Nanobody design against a bacterial Holliday junction resolvase

The target is Holliday junction resolvase: MNPQKNKGDKAEREVAALLSELTGKTVRRKLGAGRTDDTGDIEGIPNFAIQVADWKDKSAACLQKPIEAEDQRENLGVDHAATFVRFRGGRYRVVLTPEQFIRLVNG
The starting nanobody, numbered like the target from the first residue shown: QVQLQESGGGLVQPGGSLRLSCAASGSVSSIKFMGWYRQPPGKQREWVATISRRGRTYYADSVKGRFAISRDNAKNTVYLQMNDLKPEDTAVYYCNASLRYDPSWGQGTQVTVSS

A model of the two together, with the target as the first chain:
């Protein structure tokens, strides 16, 4: 069993649970079955590609993961991308590029 | 459990070109994205370029138009073609493989741009 994989899977479950609570709807980890491309980690938030990151290097995660989420957004064919980065104590922050932020403002 | 091996660094004159290679081995099916970072002398490591599985590419503003990232999926290898090199491109260049969990990093390859 890969402890790093378990850590990432836990983070995805935490974000899914958090978003289910906040929205009052079912939000869950993406199954991924049958797709050849990467469309993000979370399903149940309409019009979003959502990635979850629990890298040790939080600075690198904040810089790189939103770029990856933009690629996932294009693969999924939706308007928005967002990245949930896990900080100490299971605290999440949503990280966007300025361009991703402006799309939300204008959408 | 992904291992990365960079190669292709060296000493080059300003305006010159180098091509870096990064070969991935191990659990390569788990790789979501591959890319390059660099650490200039006395500075923090900074992002350079990223490529997706489908070949979509992304670049830092400082290298757009001069650098090109590409991949060979059959060889699990990513390349960074660096053209019109400038002294400020001097750095240790690190290959990066992005996974669902913590990324894998290569050991780094030195690029020195000097007269």
């Amino acid at each position: 069993m890969n402890p790093q994989k378990n850590k990432g899977d836990k983070a995805e479950r935490e974000v899914a649970a958090l978003l289910s609570e906040l929205t009052g709807k079912t939000v869950r980890r993406k199954l991924g079955a049958g797709r050849t491309d990467d469309t993000g980690d979370i399903e149940g938030i309409p019009n979003f590609a959502i990635q979850v990151a629990d890298w040790k290097d939080k600075s690198a995660a904040c810089l790189q993961k939103p770029i990856e989420a933009e690629d996932q957004r294009e693969n999924l064919g939706v308007d928005h991308a967002a990245t949930f980065v896990r900080f100490r104590g299971g605290r999440y922050r949503v990280v966007l590029t300025p361009e991703q932020f402006i799309r939300l403002v204008n959408g | 459990q992904v291992q990365l091996q960079e190669s292709g660094g060296g000493l080059v004159q300003p305006g010159g070109s180098l091509r870096l290679s990064c070969a991935a081995s191990g659990s390569v099916s788990s790789i979501k994205f591959m890319g390059w970072y660099r650490q200039p002398p006395g500075k923090q490591r900074e992002w350079v370029a990223t490529i997706s599985r489908r070949g979509r590419t992304y670049y830092a503003d400082s290298v757009k138009g001069r650098f090109a990232i590409s991949r060979d999926n059959a060889k699990n290898t990513v390349y960074l073609q660096m053209n019109d090199l400038k002294p400020e491109d001097t750095a240790v260049y690190y290959c990066n493989a992005s996974l669902r969990y913590d990324p894998s990093w290569g050991q780094g390859t030195q690029v020195t741009v000097s007269s």

All structures and outcomes here are computed, the outcomes by scoring modelled interfaces, and none has been measured.

Trial 1 makes the mutation R56Y in CDR2, and the variant is expected to be a far weaker binder than the starting nanobody, which stays the working design. Arg56 of the binder lies along the target's Asp71 and Glu74. It forms a salt bridge with Asp71, hydrogen-bonds to that residue's backbone and also hydrogen-bonds to Asn75. The model gives no reliable placement for Tyr56, so its new contacts are unknown. What is certain is that tyrosine has no positive charge to offer two acidic residues, which probably accounts for much of the loss.

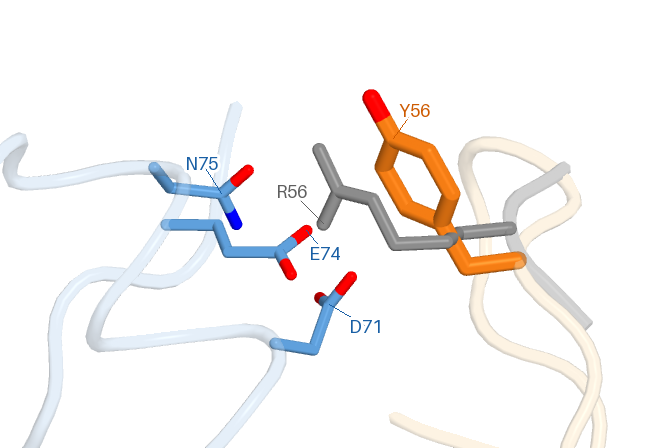
Close-up of R56Y with target residues Asp71, Glu74 and Asn75 in blue, the old side chain in gray and the new one in orange. The close-ups each come from a single predicted structure, whose polar contacts are dashed; the discussion ignores those that don't recur across predictions.

Trial 2 combines R56Y with two CDR3 mutations, R100K and Y101E. It underperforms the working design in silico, so nothing is carried forward. Arg100 starts with salt bridges to the target's Asp9 and Glu12, although the target's Lys5 and Arg29, also positive, are close by. Tyr101 packs against Gln4 and Lys5, and its backbone hydrogen-bonds to Trp55. None of the three new side chains is placed dependably. R56Y is already unfavorable by itself, so it may be the main burden here, and the trial cannot say what R100K or Y101E does alone.

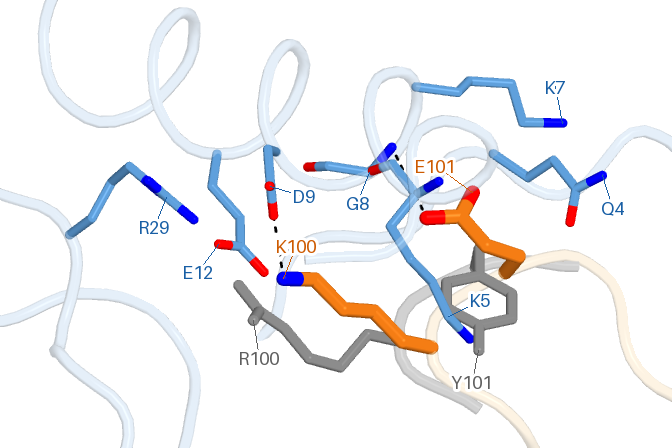
Close-up of R100K and Y101E with target residues Gln4, Lys5, Lys7, Gly8, Asp9, Glu12 and Arg29.

Trial 3 brings together S52E in CDR2 and Y101L and P103F in CDR3. Predicted binding is much weaker, and the working design is unchanged. Ser52 has only a slight contact with the target's Asp71, while Pro103 packs on Trp55. The new side chains have no trustworthy positions. Glutamate at 52 would put a negative charge near the negative Asp71, a likely source of repulsion, but the shares of the three mutations cannot be separated.

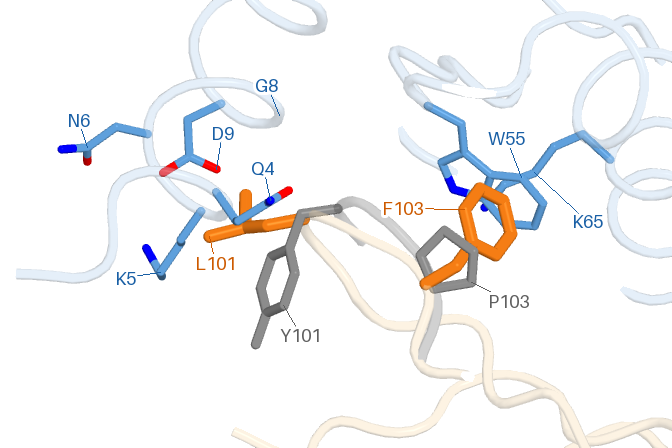
Close-up of Y101L and P103F, with the variant laid onto the earlier design's pose and target residues Gln4, Lys5, Asn6, Gly8, Asp9, Trp55 and Lys65 shown.

Trial 4 introduces R54K in CDR2 with R100K and P103N in CDR3. This variant outperforms its parent in silico and becomes the working design, with all three mutations carried forward. Lys54 keeps the salt bridge that Arg54 made with the target's Asp37 but gives up a hydrogen bond to Asn75. Lys100 now pairs with Glu12 and Asp41, and Asn103 still packs on Trp55. Elsewhere, the binder's Tyr37 and Thr50 gain packing on Leu63 and Ile67, while Lys32, Asn96 and Ser98 each lose a polar contact. Lysine preserves the positive charge at 54 and 100, which plausibly suits the acidic residues there, though the gain belongs to the set and not to any one mutation.

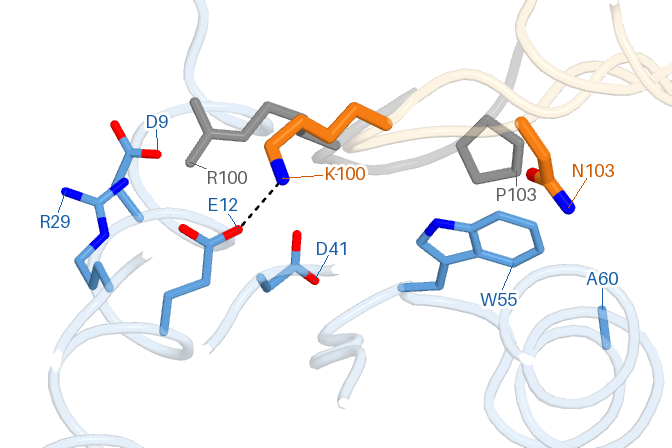
Close-up of R100K and P103N with target residues Asp9, Glu12, Arg29, Asp41, Trp55 and Ala60.

Trial 5 tries R56Y again, now in the new background. It is computed to be strongly unfavorable, and the working design stands. This time the tyrosine is placed, and it makes only slight contact with the target's Asp71 and Glu74, where the arginine had a salt bridge and hydrogen bonds. Lys54 also loses its salt bridge with Asp37, and Tyr58 its packing on Asp71. As before, the missing positive charge is the likeliest reason.

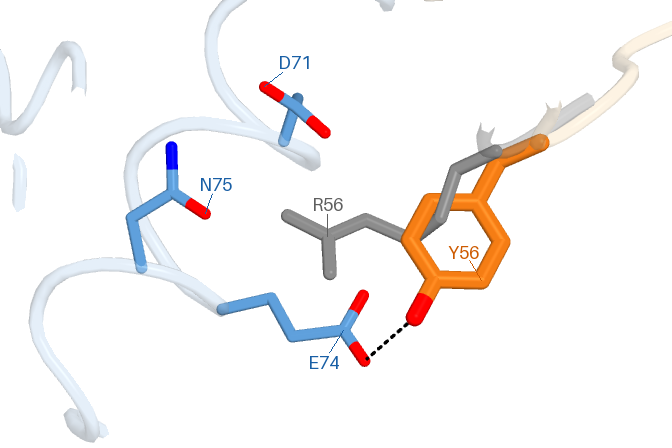
Close-up of R56Y in the later background, with target residues Asp71, Glu74 and Asn75.

Trial 6 replaces a CDR2 aromatic through Y58M. The change is expected to reduce affinity, so Tyr58 is retained. Tyr58 packs on the target's Ile67 and Asp71 and hydrogen-bonds to Asp71. Met58 finds greasy neighbors in Leu63 and Ile67 but has no contact with Asp71, and the whole binder shifts its pose. A methionine side chain can fill a hydrophobic site, yet it cannot replace the tyrosine's hydroxyl, which may be what costs it.

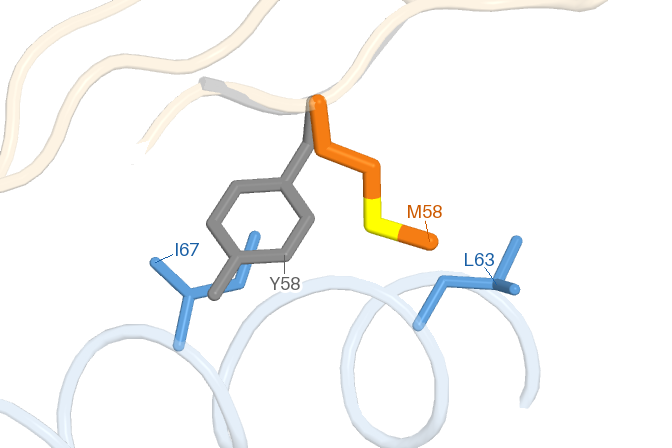
Close-up of Y58M with target residues Leu63 and Ile67, the old binder laid onto the new pose.

Trial 7 turns to CDR3 with N103K. Predicted binding is far weaker, and Asn103 stays. On paper the lysine looks well served: it still packs on the target's Trp55 and adds a salt bridge with Asp57. Meanwhile Arg56 exchanges its hydrogen bond to the Asp71 backbone for a salt bridge with Glu74. These contacts do not explain so large a drop, and they show that an added salt bridge is no guarantee of a better prediction.

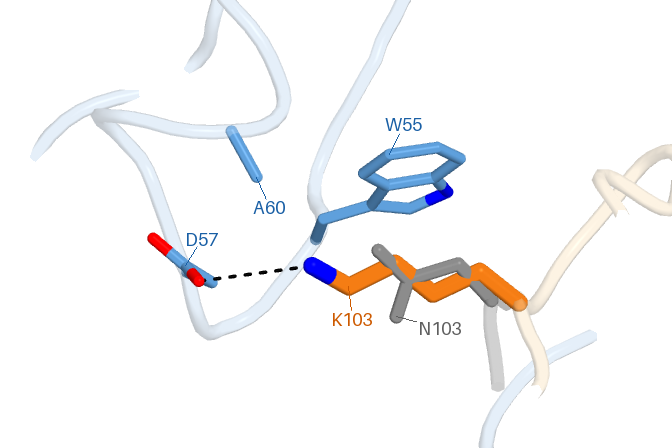
Close-up of N103K with target residues Trp55, Asp57 and Ala60.

Trial 8 makes S52K in CDR2, and it underperforms by a wide margin in silico, leaving the working design as it was. Ser52 has little contact with the target, whereas Lys52 packs on Asp71 and forms a salt bridge with it. Around it, Lys54 loses its salt bridge with Asp37, Thr50 loses its packing on Ile67, and Arg56 no longer hydrogen-bonds to the Asp71 backbone, though it gains a salt bridge with Glu74. A plausible reading is that the larger, charged side chain wins its own contact at the expense of its neighbors'.

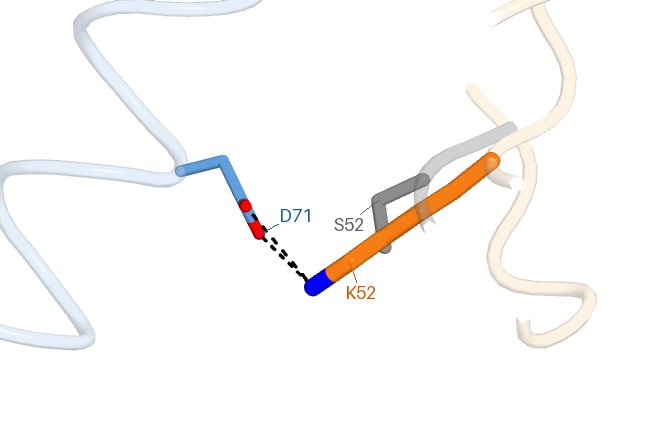
Close-up of S52K with target residue Asp71.

Trial 9 tests Y58F, which removes only the tyrosine's hydroxyl. The variant is expected to be a weaker binder, and Tyr58 is kept. Phe58 still packs on the target's Ile67 and Asp71, and touches Glu70 as well, but the hydrogen bond to Asp71 is gone. Since the ring remains in place, the lost hydroxyl is a reasonable suspect. Arg56 also changes partners, again trading the Asp71 backbone for Glu74.

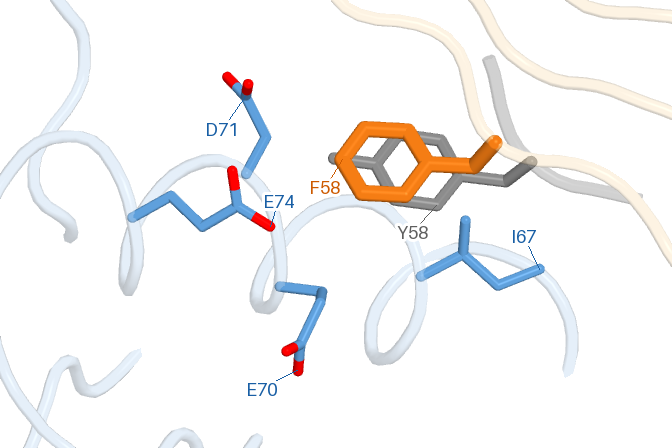
Close-up of Y58F with target residues Ile67, Glu70, Asp71 and Glu74.

Trial 10 returns to CDR3 with N103D. It is computed to be highly unfavorable, and asparagine remains at 103. Asn103 packs on the target's Trp55, but the model cannot place Asp103 with any confidence. Aspartate is close to asparagine in size and differs mainly in its negative charge. With lysine also failing here, the site seems to disfavor charge of either sign.

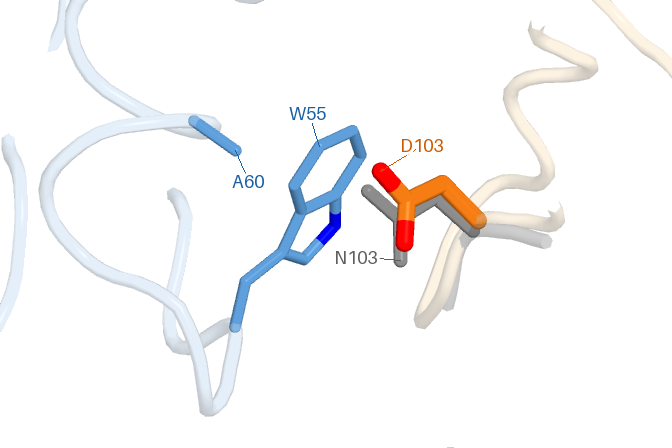
Close-up of N103D with target residues Trp55 and Ala60.

Trial 11 cuts the CDR2 aromatic down to a small side chain with Y58S. Predicted binding is much weaker, and the working design does not change. Ser58 keeps some contact with the target's Ile67 but none with Asp71. The pose moves, and the binder's Trp47 slides from Ile67 to Leu63 and Gln64. Serine does have a hydroxyl, but it is too small to stand in for the ring, which probably explains the loss.

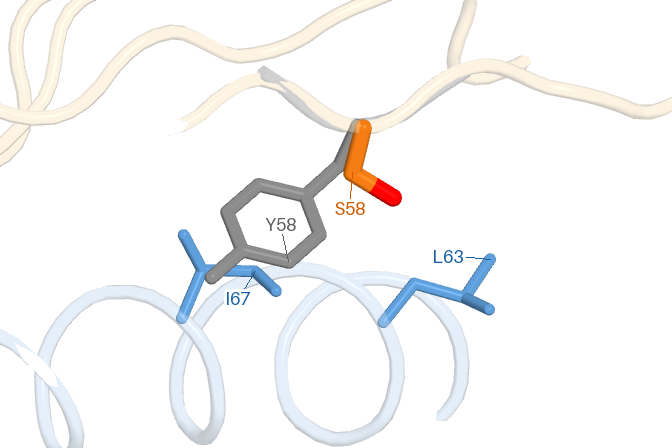
Close-up of Y58S with target residues Leu63 and Ile67, the old binder laid onto the new pose.

Trial 12 pairs Y58S with K32N in CDR1 and S52A in CDR2. The trio underperforms in silico and is set aside. Lys32 has a salt bridge with the target's Asp38, but Asn32, which is uncharged, hardly reaches it. Ala52 touches Asp71 as lightly as Ser52 did, and Ser58 has no lasting contact at all. New contacts to Gln64 from Asn96, Asn103 and Trp105 do not make up the difference. Losing both a charge and an aromatic ring is a likely cause, though their shares remain unknown.

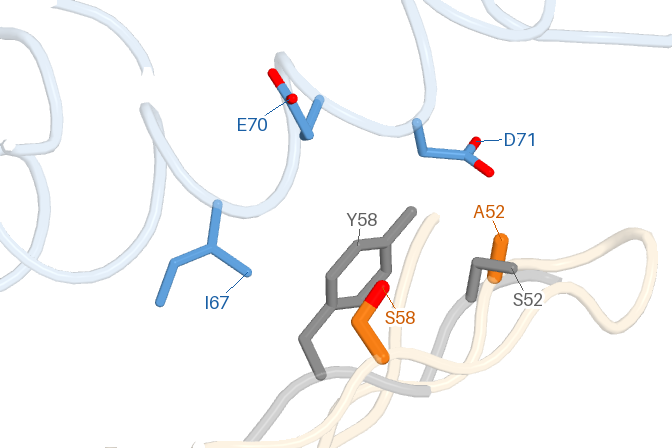
Close-up of Y58S and S52A with target residues Ile67, Glu70 and Asp71.

Trial 13 joins F33G in CDR1 to S98W and Y101F in CDR3. This set is expected to reduce affinity sharply, and none of it is kept. Phe33 packs on the target's Glu68 and Asp71, and Gly33 leaves that spot empty. Trp98 keeps the hydrogen bond to Glu68 and packs more widely, over Trp55, Gln64 and Ile67. Phe101 still covers Gln4, Lys5 and Gly8 but lacks the hydroxyl that gave Tyr101 a hydrogen bond to Asp9. Lys54 and Arg56 lose polar contacts too. Extra aromatic packing evidently does not rescue the combination, and no single mutation can be blamed.

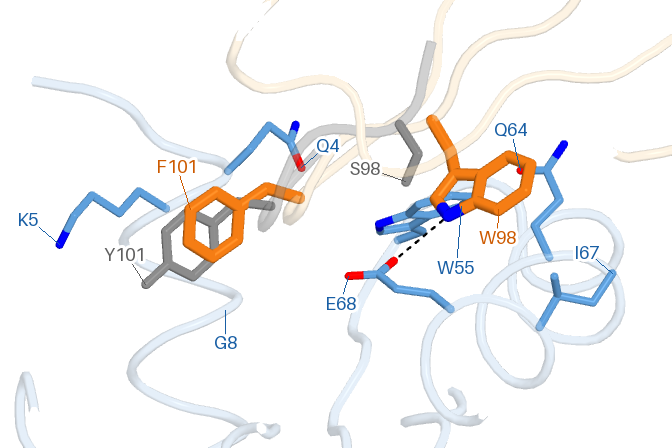
Close-up of Y101F and S98W with target residues Gln4, Lys5, Gly8, Trp55, Gln64, Ile67 and Glu68.

Trial 14 makes F33S alone. It outperforms the previous best in silico, so Ser33 enters the working design. The serine hydrogen-bonds to the target's Glu68 and packs on it, giving up the phenylalanine's contact with Asp71. Ser52 now hydrogen-bonds to Asp71 and Lys32 packs on Glu68, while Lys54 loses its salt bridge with Asp37. A small polar side chain probably suits acidic Glu68 better than a greasy ring does.

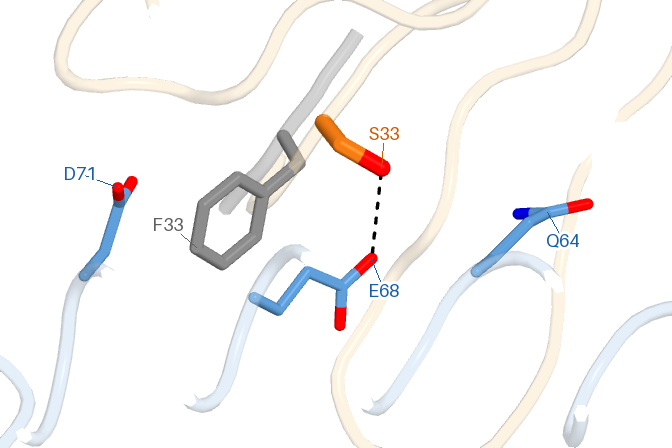
Close-up of F33S with target residues Gln64, Glu68 and Asp71.

Trial 15 follows at the same position with S33K. Predicted binding is far weaker, and Ser33 stays. The serine's hydrogen bond to the target's Glu68 is the contact at stake, and Lys33 has no dependable placement. Lysine's positive charge should attract Glu68, so charge does not explain the result; its much greater length may be the problem.

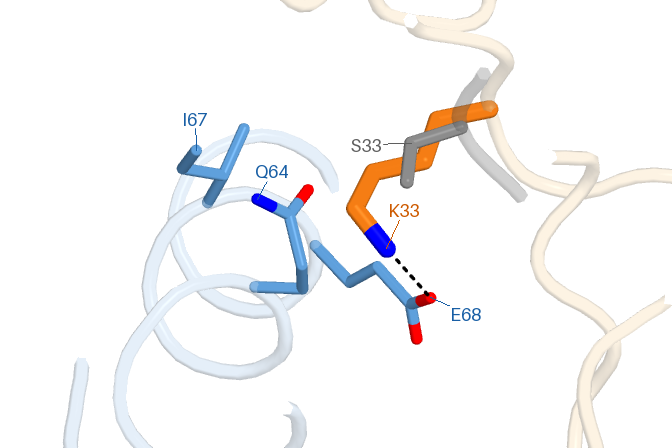
Close-up of S33K with target residues Gln64, Ile67 and Glu68.

Trial 16 tests Y101E in CDR3 by itself. Predicted binding is stronger, and Glu101 joins the working design. Tyr101 packs on the target's Gln4, Lys5 and Gly8 and hydrogen-bonds to Asp9, whereas Glu101 packs only on Gln4. Nearby, Lys100 gains a hydrogen bond to the backbone of Val52, and Lys32 loses its packing on Asp38. Contacts at 101 shrink, so they do not account for the gain. Moving a negative charge away from Asp9 is not at issue either, since tyrosine is neutral; the cause stays open.

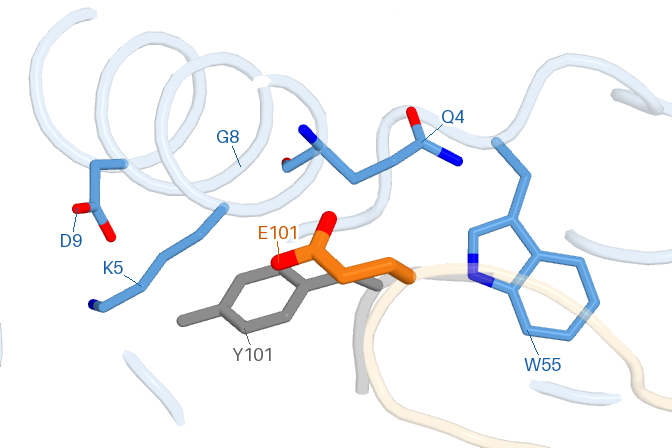
Close-up of Y101E with target residues Gln4, Lys5, Gly8, Asp9 and Trp55.

The overall best is therefore the design from trial 16, which carries F33S, R54K, R100K, Y101E and P103N and is predicted to bind far better than the starting nanobody: QVQLQESGGGLVQPGGSLRLSCAASGSVSSIKSMGWYRQPPGKQREWVATISRKGRTYYADSVKGRFAISRDNAKNTVYLQMNDLKPEDTAVYYCNASLKEDNSWGQGTQVTVSS

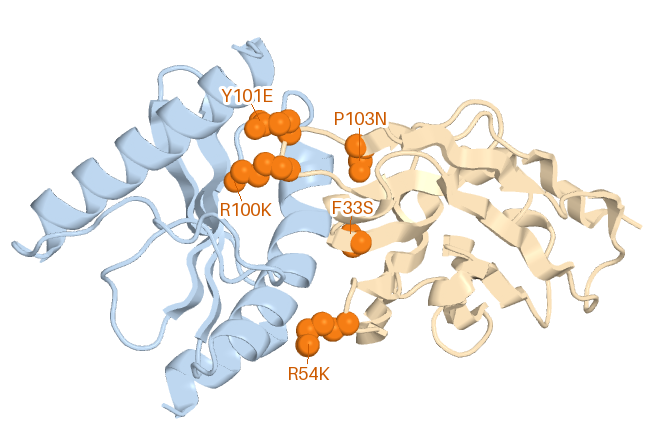
The whole final complex, with the target in pale blue, the binder in pale orange and the side chains that differ from the start as orange spheres.

What the predictions favor against this target is, first, positive charge facing its acidic residues. Arg56 is the clearest case: it forms salt bridges with Asp71 and Glu74 in the final model, and tyrosine fails there each time. Lys100 pairs with Glu12 and Asp41, and Lys32 with Asp38, but those two positions were changed only alongside others, so their value is less certain. Position 58 wants a full tyrosine, because losing the hydroxyl, the ring or both weakens the prediction. Position 33 favors a small polar serine beside Glu68 over phenylalanine or lysine. At 52, serine is the safe choice: lysine is strongly unfavorable despite its salt bridge, and glutamate and alanine appear only in losing combinations. Position 103, against Trp55, favors neutral asparagine over lysine or aspartate. Glutamate at 101 helps in the final background, though it was part of a losing set earlier and its benefit is unexplained. The broader caution is to avoid adding charge or bulk merely to gain one contact, since the neighboring contacts may pay for it.